Sequence changes in a minibinder against a Leptospira TIGR04452 family lipoprotein

The target was a TIGR04452 family lipoprotein from Leptospira: MKINRVLSFLILTFTLSCSSFYDATGKGTIKSTEAAFQLQNAVFVGMVATVATTSSRLGSLTSVTFIDSAAGIDSKDTSALYEKKKVDACADSILTSIVLTSNLDSGLIAASSCKLKKLP

The starting design was a minibinder of 93 residues: NEYEELKKELEKLLEEAEKEGESPSLLLKIFKVNLKLQSKDIDNPEEYLKKLEEKFKIAAKSITDEDDYKIFEKYYNEYKSIIEEQIEERKKQ

In silico complex, binder last:
């Protein structure tokens, strides 16, 4: 079961078909796969920081594998675009929540509040 | 092929994490394999690395013990190097 979830992350990656409208502004969009990476990076940095300072277990590894879907990223739609500013804010909230609580599960709670949406 | 070997390694690492618990080194291995499998999806690697450094700075504010900071900096630099390596390999293709 858990292996299938990580493999789902891995399948996400190979086609991008996007509207040039947001590309023309140059500042506003991020692909679903890069958005997922940004959130995973936030979790990883938070975890390592917490382990470096506490030596205790962080919470469930399952939280790591769900972080992007909990935030609203549709991993199966690799052509989907998200608002970059909201993804960045979501990543920062995840990291801050993990670091402040020394608890990985707080990152998942923060992600659930992001409610990221595909752009048309 | 390399893709199938990476998938197999990822499955092994996830089983290890489930049975024995996570550690920073095990999580780093999992992220290494995952980055290698997904490396073609980074469209703007300079911005990606800039965002990673911003995350480092946020986390570092909470680390006041000098020995703890050295441990954190070590693992952060290893993670950053994995991303840089994948970006470089992508440029060669």
């Amino acid at each position: 079961m858990k292996i299938n979830r990580v493999l789902s992350f891995l399948i996400l990656t190979f086609t991008l078909s996007c509207s040039s409208f947001y590309d023309a502004t140059g500042k506003g969009t991020i692909k679903s796969t890069e958005a997922a990476f940004q959130l995973q990076n936030a979790v990883f940095v938070g975890m390592v920081a917490t382990v470096a300072t506490t030596s205790s277990r962080l919470g469930s590894l399952t939280s790591v594998t769900f972080i992007d879907s909990a935030a609203g990223i549709d991993s199966k739609d690799t052509s989907a675009l998200y608002e970059k500013k909201k993804v960045d804010a979501c990543a920062d909230s995840i990291l801050t929540s993990i670091v402040l609580t020394s608890n990985l599960d707080s990152g998942l709670i923060a992600a659930s509040s992001c409610k990221l949406k595909k752009l048309p | 092929n390399e893709y199938e070997e990476l998938k197999k390694e990822l499955e092994k690492l996830l089983e290890e994490a489930e049975k024995e618990g996570e550690s920073p080194s095990l999580l780093l291995k999992i992220f290494k394999v995952n980055l290698k499998l997904q490396s073609k999806d980074i469209d703007n690697p300079e911005e990606y690395l800039k965002k990673l450094e911003e995350k480092f700075k946020i986390a570092a504010k909470s680390i006041t013990d000098e020995d703890d900071y050295k441990i954190f900096e070590k693992y952060y630099n290893e993670y950053k190097s994995i991303i840089e390596e994948q970006i470089e390999e992508r440029k060669k293709q």

The site was mostly helical. Target residues F37, F44, V45, M47, V48, A49, A52 and L95 offered a nonpolar surface, interrupted by the polar Q38, Q40 and N41 and bordered by the charged K31, E34, K84 and D88. The binder met it with helices 2, 3 and 4 and their connecting loops. All structures and changes in binding described here were computed, and none was measured. Each variant was made from, and compared with, the running best, initially the starting design.

1. Binding was modelled for the Q38F/D68L variant, and the result was a large loss relative to the starting design. Binder Q38 in helix 2 had rested against target F37, and binder D68 in helix 4 against target A52 and T53. The variant could not be placed reliably on the target, so its contacts offered no explanation, and neither mutation could be singled out. Both were dropped.

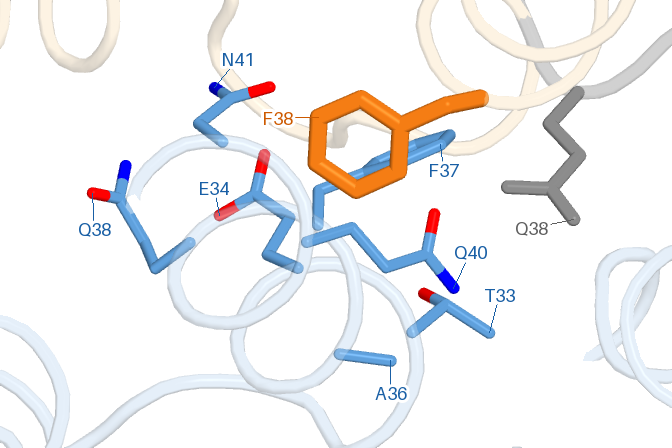
Binder Q38F, overlaid on the earlier pose near target F37, Q40 and N41, with the old side chain gray, the new one orange and target residues blue. The close-ups each come from a single predicted structure, whose polar contacts are dashed; the text counts only contacts that most of the models share.

2. The D41Y/Y48Q variant showed greatly improved predicted binding. In helix 3, binder Y48 had touched target F37, Q38 and N41, hydrogen-bonding to the last. The smaller glutamine stayed against F37 and hydrogen-bonded to both the side chain and backbone of target E34. In the preceding loop, binder D41 had touched target T33, whereas the tyrosine found no consistent partner. Glutamine may have fitted this polar edge better, although its effect was not isolated. Both mutations were carried forward.

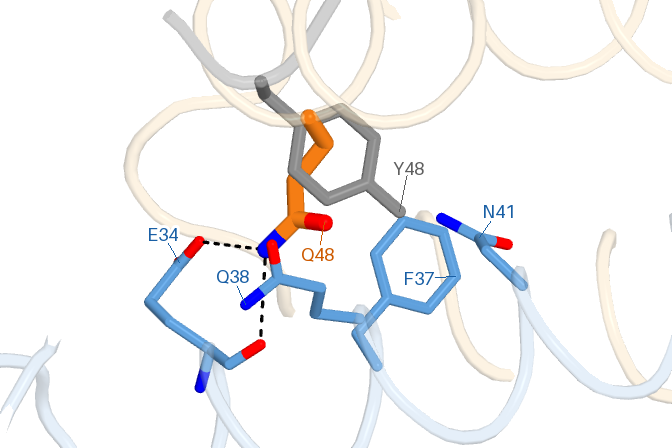
Binder Y48Q with target E34, F37, Q38 and N41.

3. The binder with Y79K was predicted to be a much weaker hit than the running best. In helix 4, both tyrosine and lysine hydrogen-bonded to target N41 and lay against N41 and F44, so the contacts did not explain the loss. Possibly a rigid, neutral ring suited the neighborhood of target F44 better than a flexible, charged chain. Tyrosine was retained.

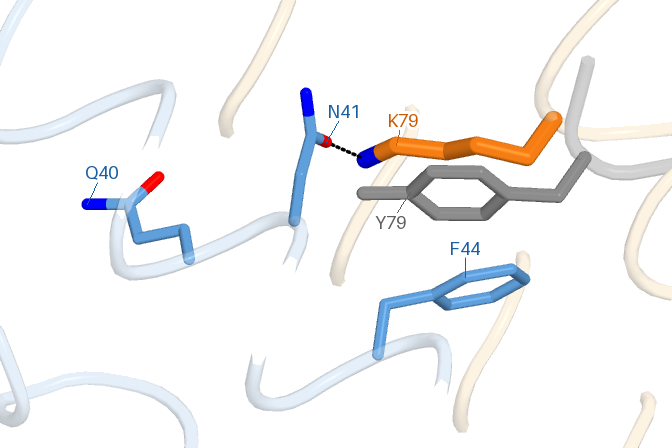
Binder Y79K with target Q40, N41 and F44.

4. Introducing A59L and F72L sharply decreased the binder's predicted affinity. Leucine at binder position 59, in helix 3, reached target V45 and A49, which alanine had only grazed. However, binder F72 in helix 4 had covered target V45, V48 and A49, and its replacement scarcely reached V48. Uncovering this nonpolar patch was a plausible cause, as was crowding by the larger residue at 59. Neither mutation was kept.

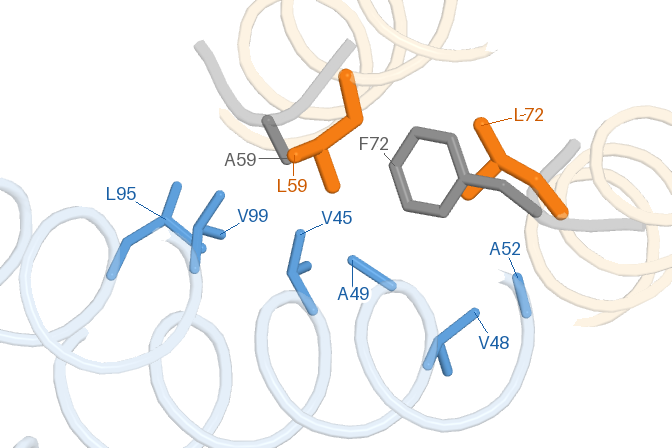
Binder F72L and A59L with target V45, V48, A49 and L95.

5. For the K55Y variant, the computed result was a gain in binding over the running best. Binder K55 in helix 3 had formed a salt bridge with target D92 while lying across target A42, V45, A91 and L95. Tyrosine gave up the bridge, kept those nonpolar contacts and hydrogen-bonded to target Q38. The benefit may have come from removing a charge from a largely hydrophobic spot, and need not have depended on the ring. K55Y was carried forward.

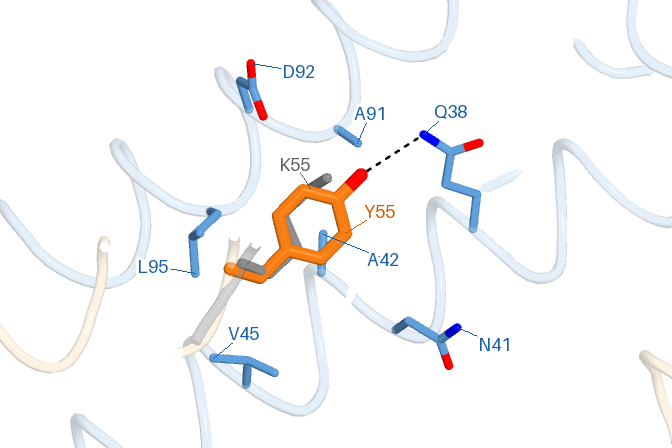
Binder K55Y with target Q38, A42, V45, D92 and L95.

6. The S39M/E54K variant showed improved binding in the prediction. In helix 3, binder E54 had lacked a regular partner, whereas lysine formed a salt bridge with target D92. In helix 2, methionine touched target F37, as serine had, but offered it more nonpolar surface. Either the complementary charge or the added hydrophobicity could have helped, and both mutations joined the running best.

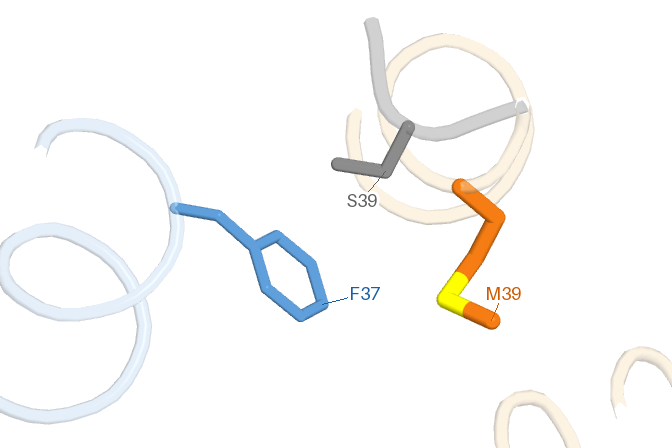
Binder S39M beside target F37, with the earlier binder superimposed on the new pose.

7. With F72V, the binder was a weaker predicted hit than the running best. Binder F72 had spanned target V45, V48 and A49, while valine reached only V48. Binder I63 also lost its contact with target A49. The short, branched side chain apparently could not cover the patch as the ring did, and phenylalanine stayed.

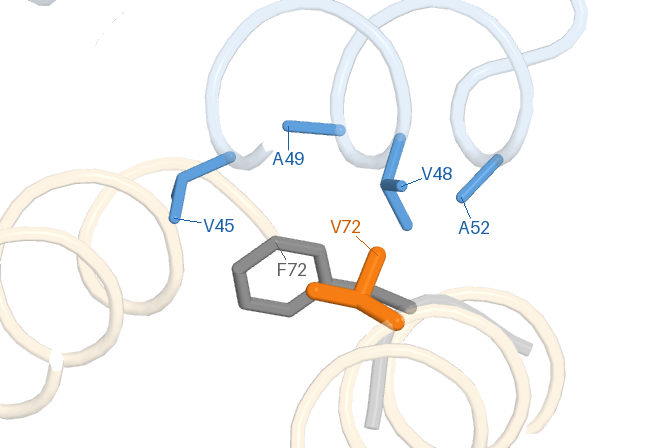
Binder F72V with target V45, V48, A49 and A52.

8. Introducing L52W decreased the computed affinity. In helix 3, leucine had touched target N41, and tryptophan added target V45. Elsewhere contacts were rearranged: binder E22 lost its hydrogen bond to the backbone of target L61, and binder L28 left target F44. The bulky ring may have disturbed the seating of the helices, and it was not kept.

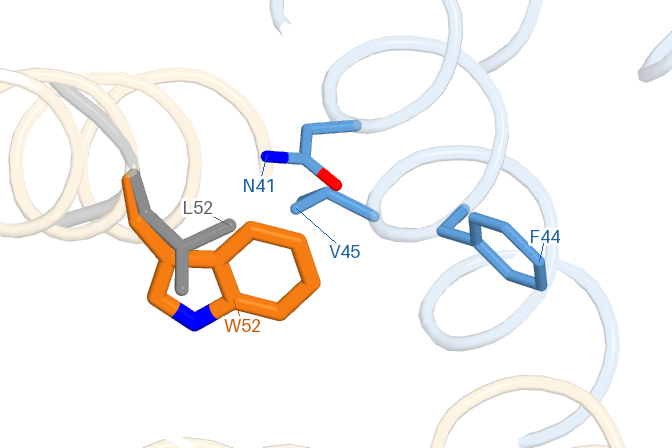
Binder L52W with target N41, F44 and V45.

9. Binding was next modelled for Y79V, with a large loss relative to the running best. Valine still touched target F44 but could not make the tyrosine's hydrogen bond to target N41. Since lysine had kept that bond and also fared badly, the position seemed to favor a broad ring and a polar tip together. Binder Y79 remained.

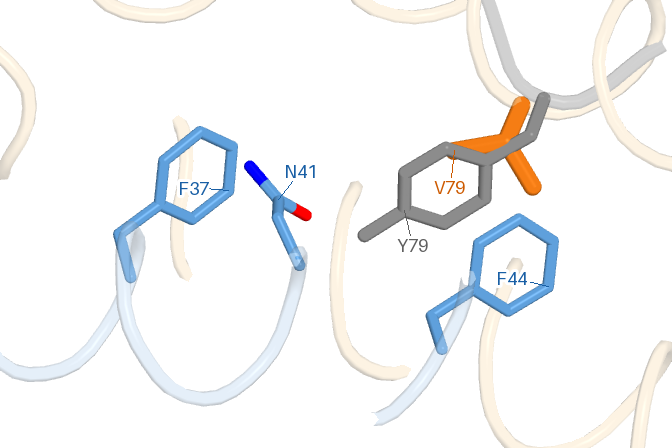
Binder Y79V with target F37, N41 and F44.

10. The L27W/L52H variant showed reduced predicted binding. In helix 2, binder L27 had contacted target M47, L58 and L61; tryptophan exchanged L58 for target S60, V64 and L104. Histidine at binder position 52 hydrogen-bonded to target N41 and touched target F44. Against these additions, binder E22 and K51 lost hydrogen bonds to target L61 and Q38, respectively. The rings may have displaced more than they contributed, though their effects could not be separated. Both leucines stayed.

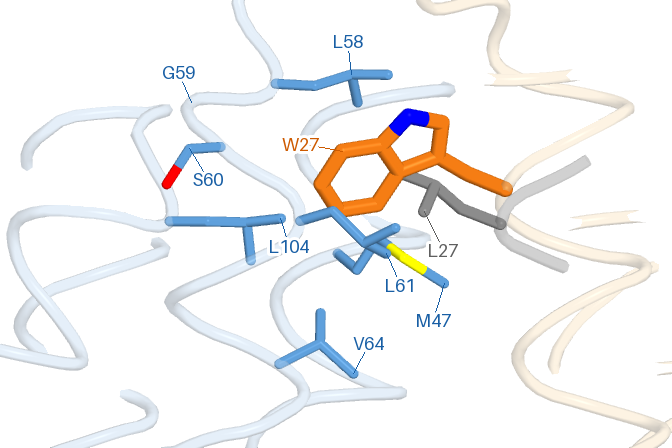
Binder L27W with target M47, L58, S60, L61, V64 and L104.

11. The binder with I42Y and I71W was computed to be a weaker hit than the running best. Binder loop residue I42 had touched target E34 and F37, and tyrosine kept only E34. In helix 4, tryptophan added target V48 and V51 to the isoleucine's contact with A52. The binder shifted, and its M39 also left target F37, suggesting that one or both larger side chains fitted poorly. The pair was discarded.

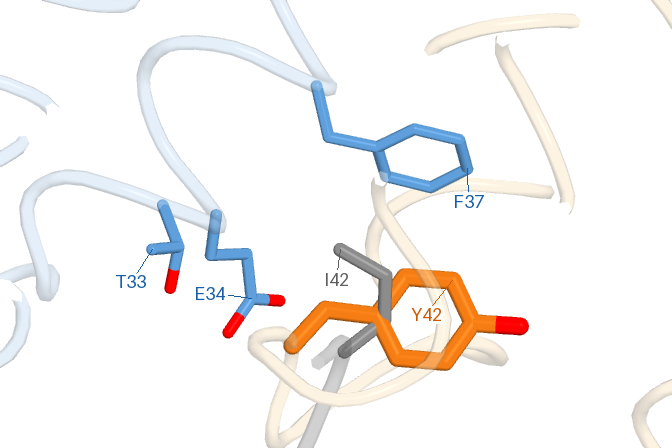
Binder I42Y with target T33, E34 and F37.

12. Introducing Q48Y and Y55K, which restored two starting residues, decreased the predicted affinity. Binder Y48 hydrogen-bonded to target N41 in place of the glutamine's packing against target F37 and Q38. Binder K55 kept the hydrogen bond to target Q38 but returned a charge beside target V45 and L95, and the binder moved on the site. The result agreed with variants 2 and 5 without separating the two positions. The running best was unchanged.

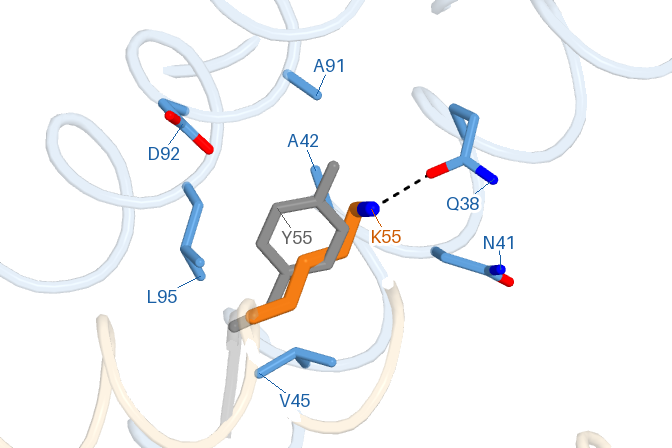
Binder Y55K with target Q38, N41, A42, V45 and L95.

13. For F31M/D43K, the modelled result was a loss of binding relative to the running best. Binder F31 in helix 2 had nestled among target V43, F44, M47 and V64, of which methionine retained only F44. In the binder loop, D43K kept a backbone hydrogen bond to target E34 but replaced a salt bridge to target K31 with two neighboring positive charges. Either reduced packing or repulsion could have been responsible, and neither mutation was adopted.

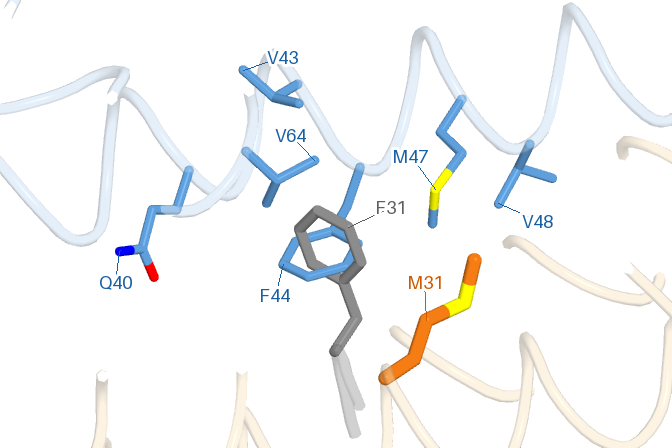
Binder F31M with target V43, F44, M47 and V64.

14. The K51I/E66S variant showed essentially unchanged predicted binding. In helix 3, isoleucine still touched target Q38 but lacked the lysine's hydrogen bond to it and salt bridge to target D88. Binder position 66 in helix 4 had no lasting target contact in either form. The lost polar interactions may have been worth little, as is common where water competes for them. The running best stood.

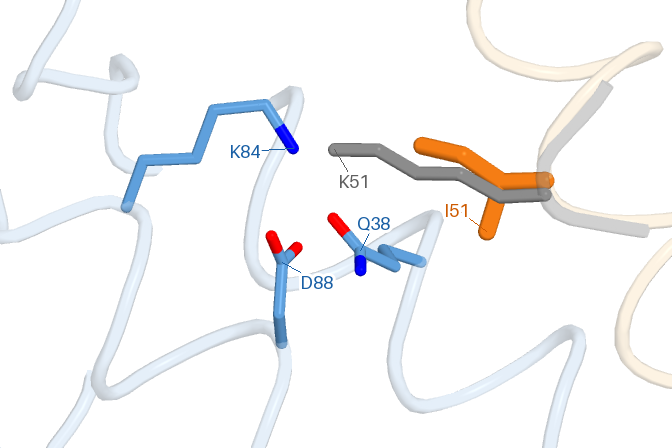
Binder K51I with target Q38, K84 and D88.

15. With I42N and Y55L, the binder was a far weaker predicted hit than the running best. Asparagine only brushed target E34 and F37, against which binder I42 had packed. Leucine kept the tyrosine's contacts with target A42, A91 and L95 and added N41, but lost Q38 and V45. The binder also shifted. Loss of the loop's nonpolar hold on target F37 was one possible cause, but neither mutation was tested alone. Both were dropped.

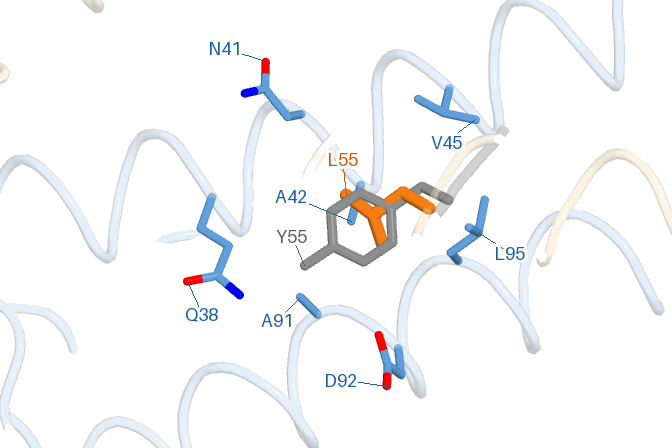
Binder Y55L with target Q38, N41, A42, A91 and L95.

16. Introducing L26M and Y75N left the computed affinity about the same. Binder position 26 in helix 2 made no persistent target contact before or after. In helix 4, asparagine touched target V48 as binder Y75 had, suggesting that this contact did not require a ring. The mutations were not carried forward.

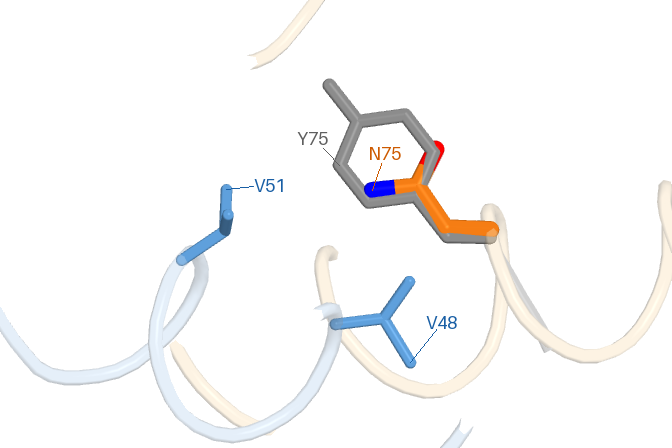
Binder Y75N with target V48 and V51.

17. Predicted binding for N44R/A59G was roughly at parity with the running best. Binder loop position 44 kept its backbone hydrogen bond to target E34. Arginine added a bond to the backbone of target T29 but approached the positive target K84, effects that may have cancelled. At binder position 59, alanine's marginal contacts dwindled to a glancing one with target V99. Neither mutation was kept.

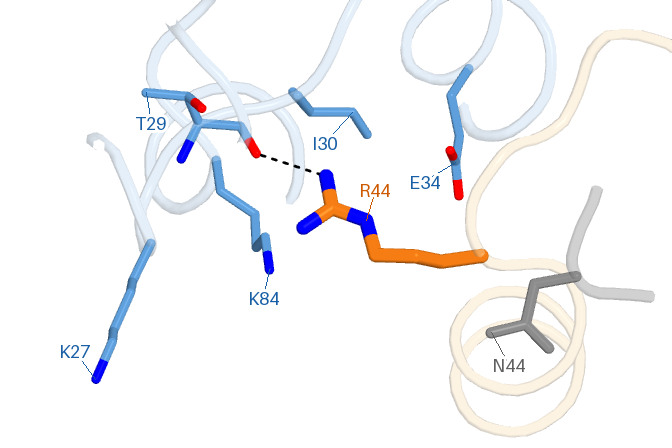
Binder N44R with target T29, E34 and K84.

18. The L28K variant showed reduced binding in the model. Binder L28 in helix 2 had lain against target F44 and M47, whereas lysine held no stable contact. The nearby binder residues P24 and L27 also lost target V51 and M47, respectively. A charged side chain probably suited this hydrophobic surface poorly, and leucine was retained.

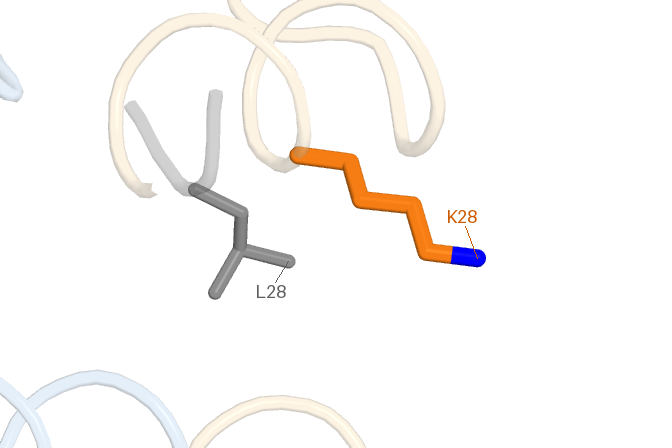
Binder L28K, with the earlier binder superimposed on the new pose and no target residue near enough to be drawn.

19. The binder with Y55A was predicted to be a hit comparable to the running best. Alanine touched only target V45, giving up the tyrosine's hydrogen bond to target Q38 and its packing against A42, A91 and L95. Those contacts therefore seemed dispensable here, which supported the inference that K55Y had helped mainly by removing lysine. The running best kept its tyrosine.

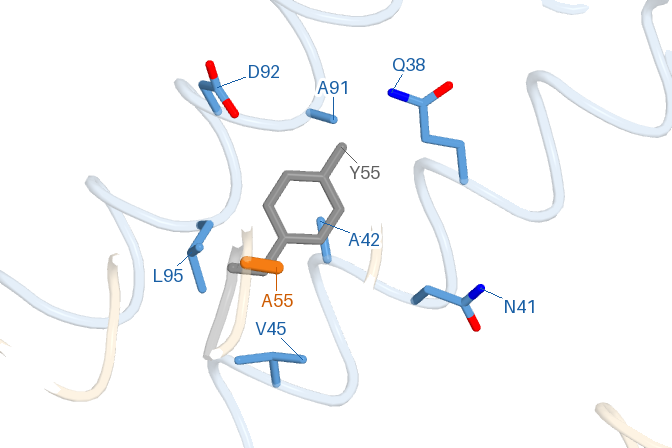
Binder Y55A with target Q38, A42, V45, A91 and L95.

The best design overall was variant 6, carrying S39M, D41Y, Y48Q, E54K and K55Y. Its interface was modelled with confidence, and its predicted binding was far better than that of the starting design.

Its sequence was: NEYEELKKELEKLLEEAEKEGESPSLLLKIFKVNLKLQMKYIDNPEEQLKKLEKYFKIAAKSITDEDDYKIFEKYYNEYKSIIEEQIEERKKQ

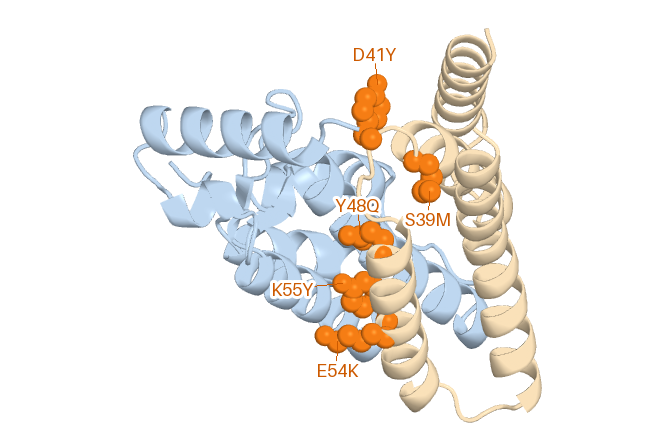
The final complex, with the target pale blue, the binder pale orange and the side chains that differ from the start shown as orange spheres.

The predictions favored a binder that covered the target's nonpolar helical face with side chains of matching size. Single mutations gave the clearest support to three binder residues: Y79, with its ring against target F44 and a hydrogen bond to N41; F72, spanning target V45, V48 and A49; and the hydrophobic L28, against target F44 and M47. Paired mutations suggested, less firmly, an aromatic residue at binder position 31, aliphatic residues at 39 and 42 beside target F37, and glutamine at 48. They were also consistent with complementary charges at the rim, where binder D43 faced target K31 and binder K54 faced target D92.

Binder position 55 appeared to prefer an uncharged residue, with alanine serving about as well as tyrosine, while positions 26, 44, 51, 66 and 75 tolerated the replacements tried. The predictions disfavored lysine at binder positions 28, 55 and 79, valine in place of the rings at 72 and 79, and tryptophan at 52. Pairs that included tryptophan at 27 or 71 also lost ground, so extra bulk was best avoided where it changed how the rest of the binder sat on the target.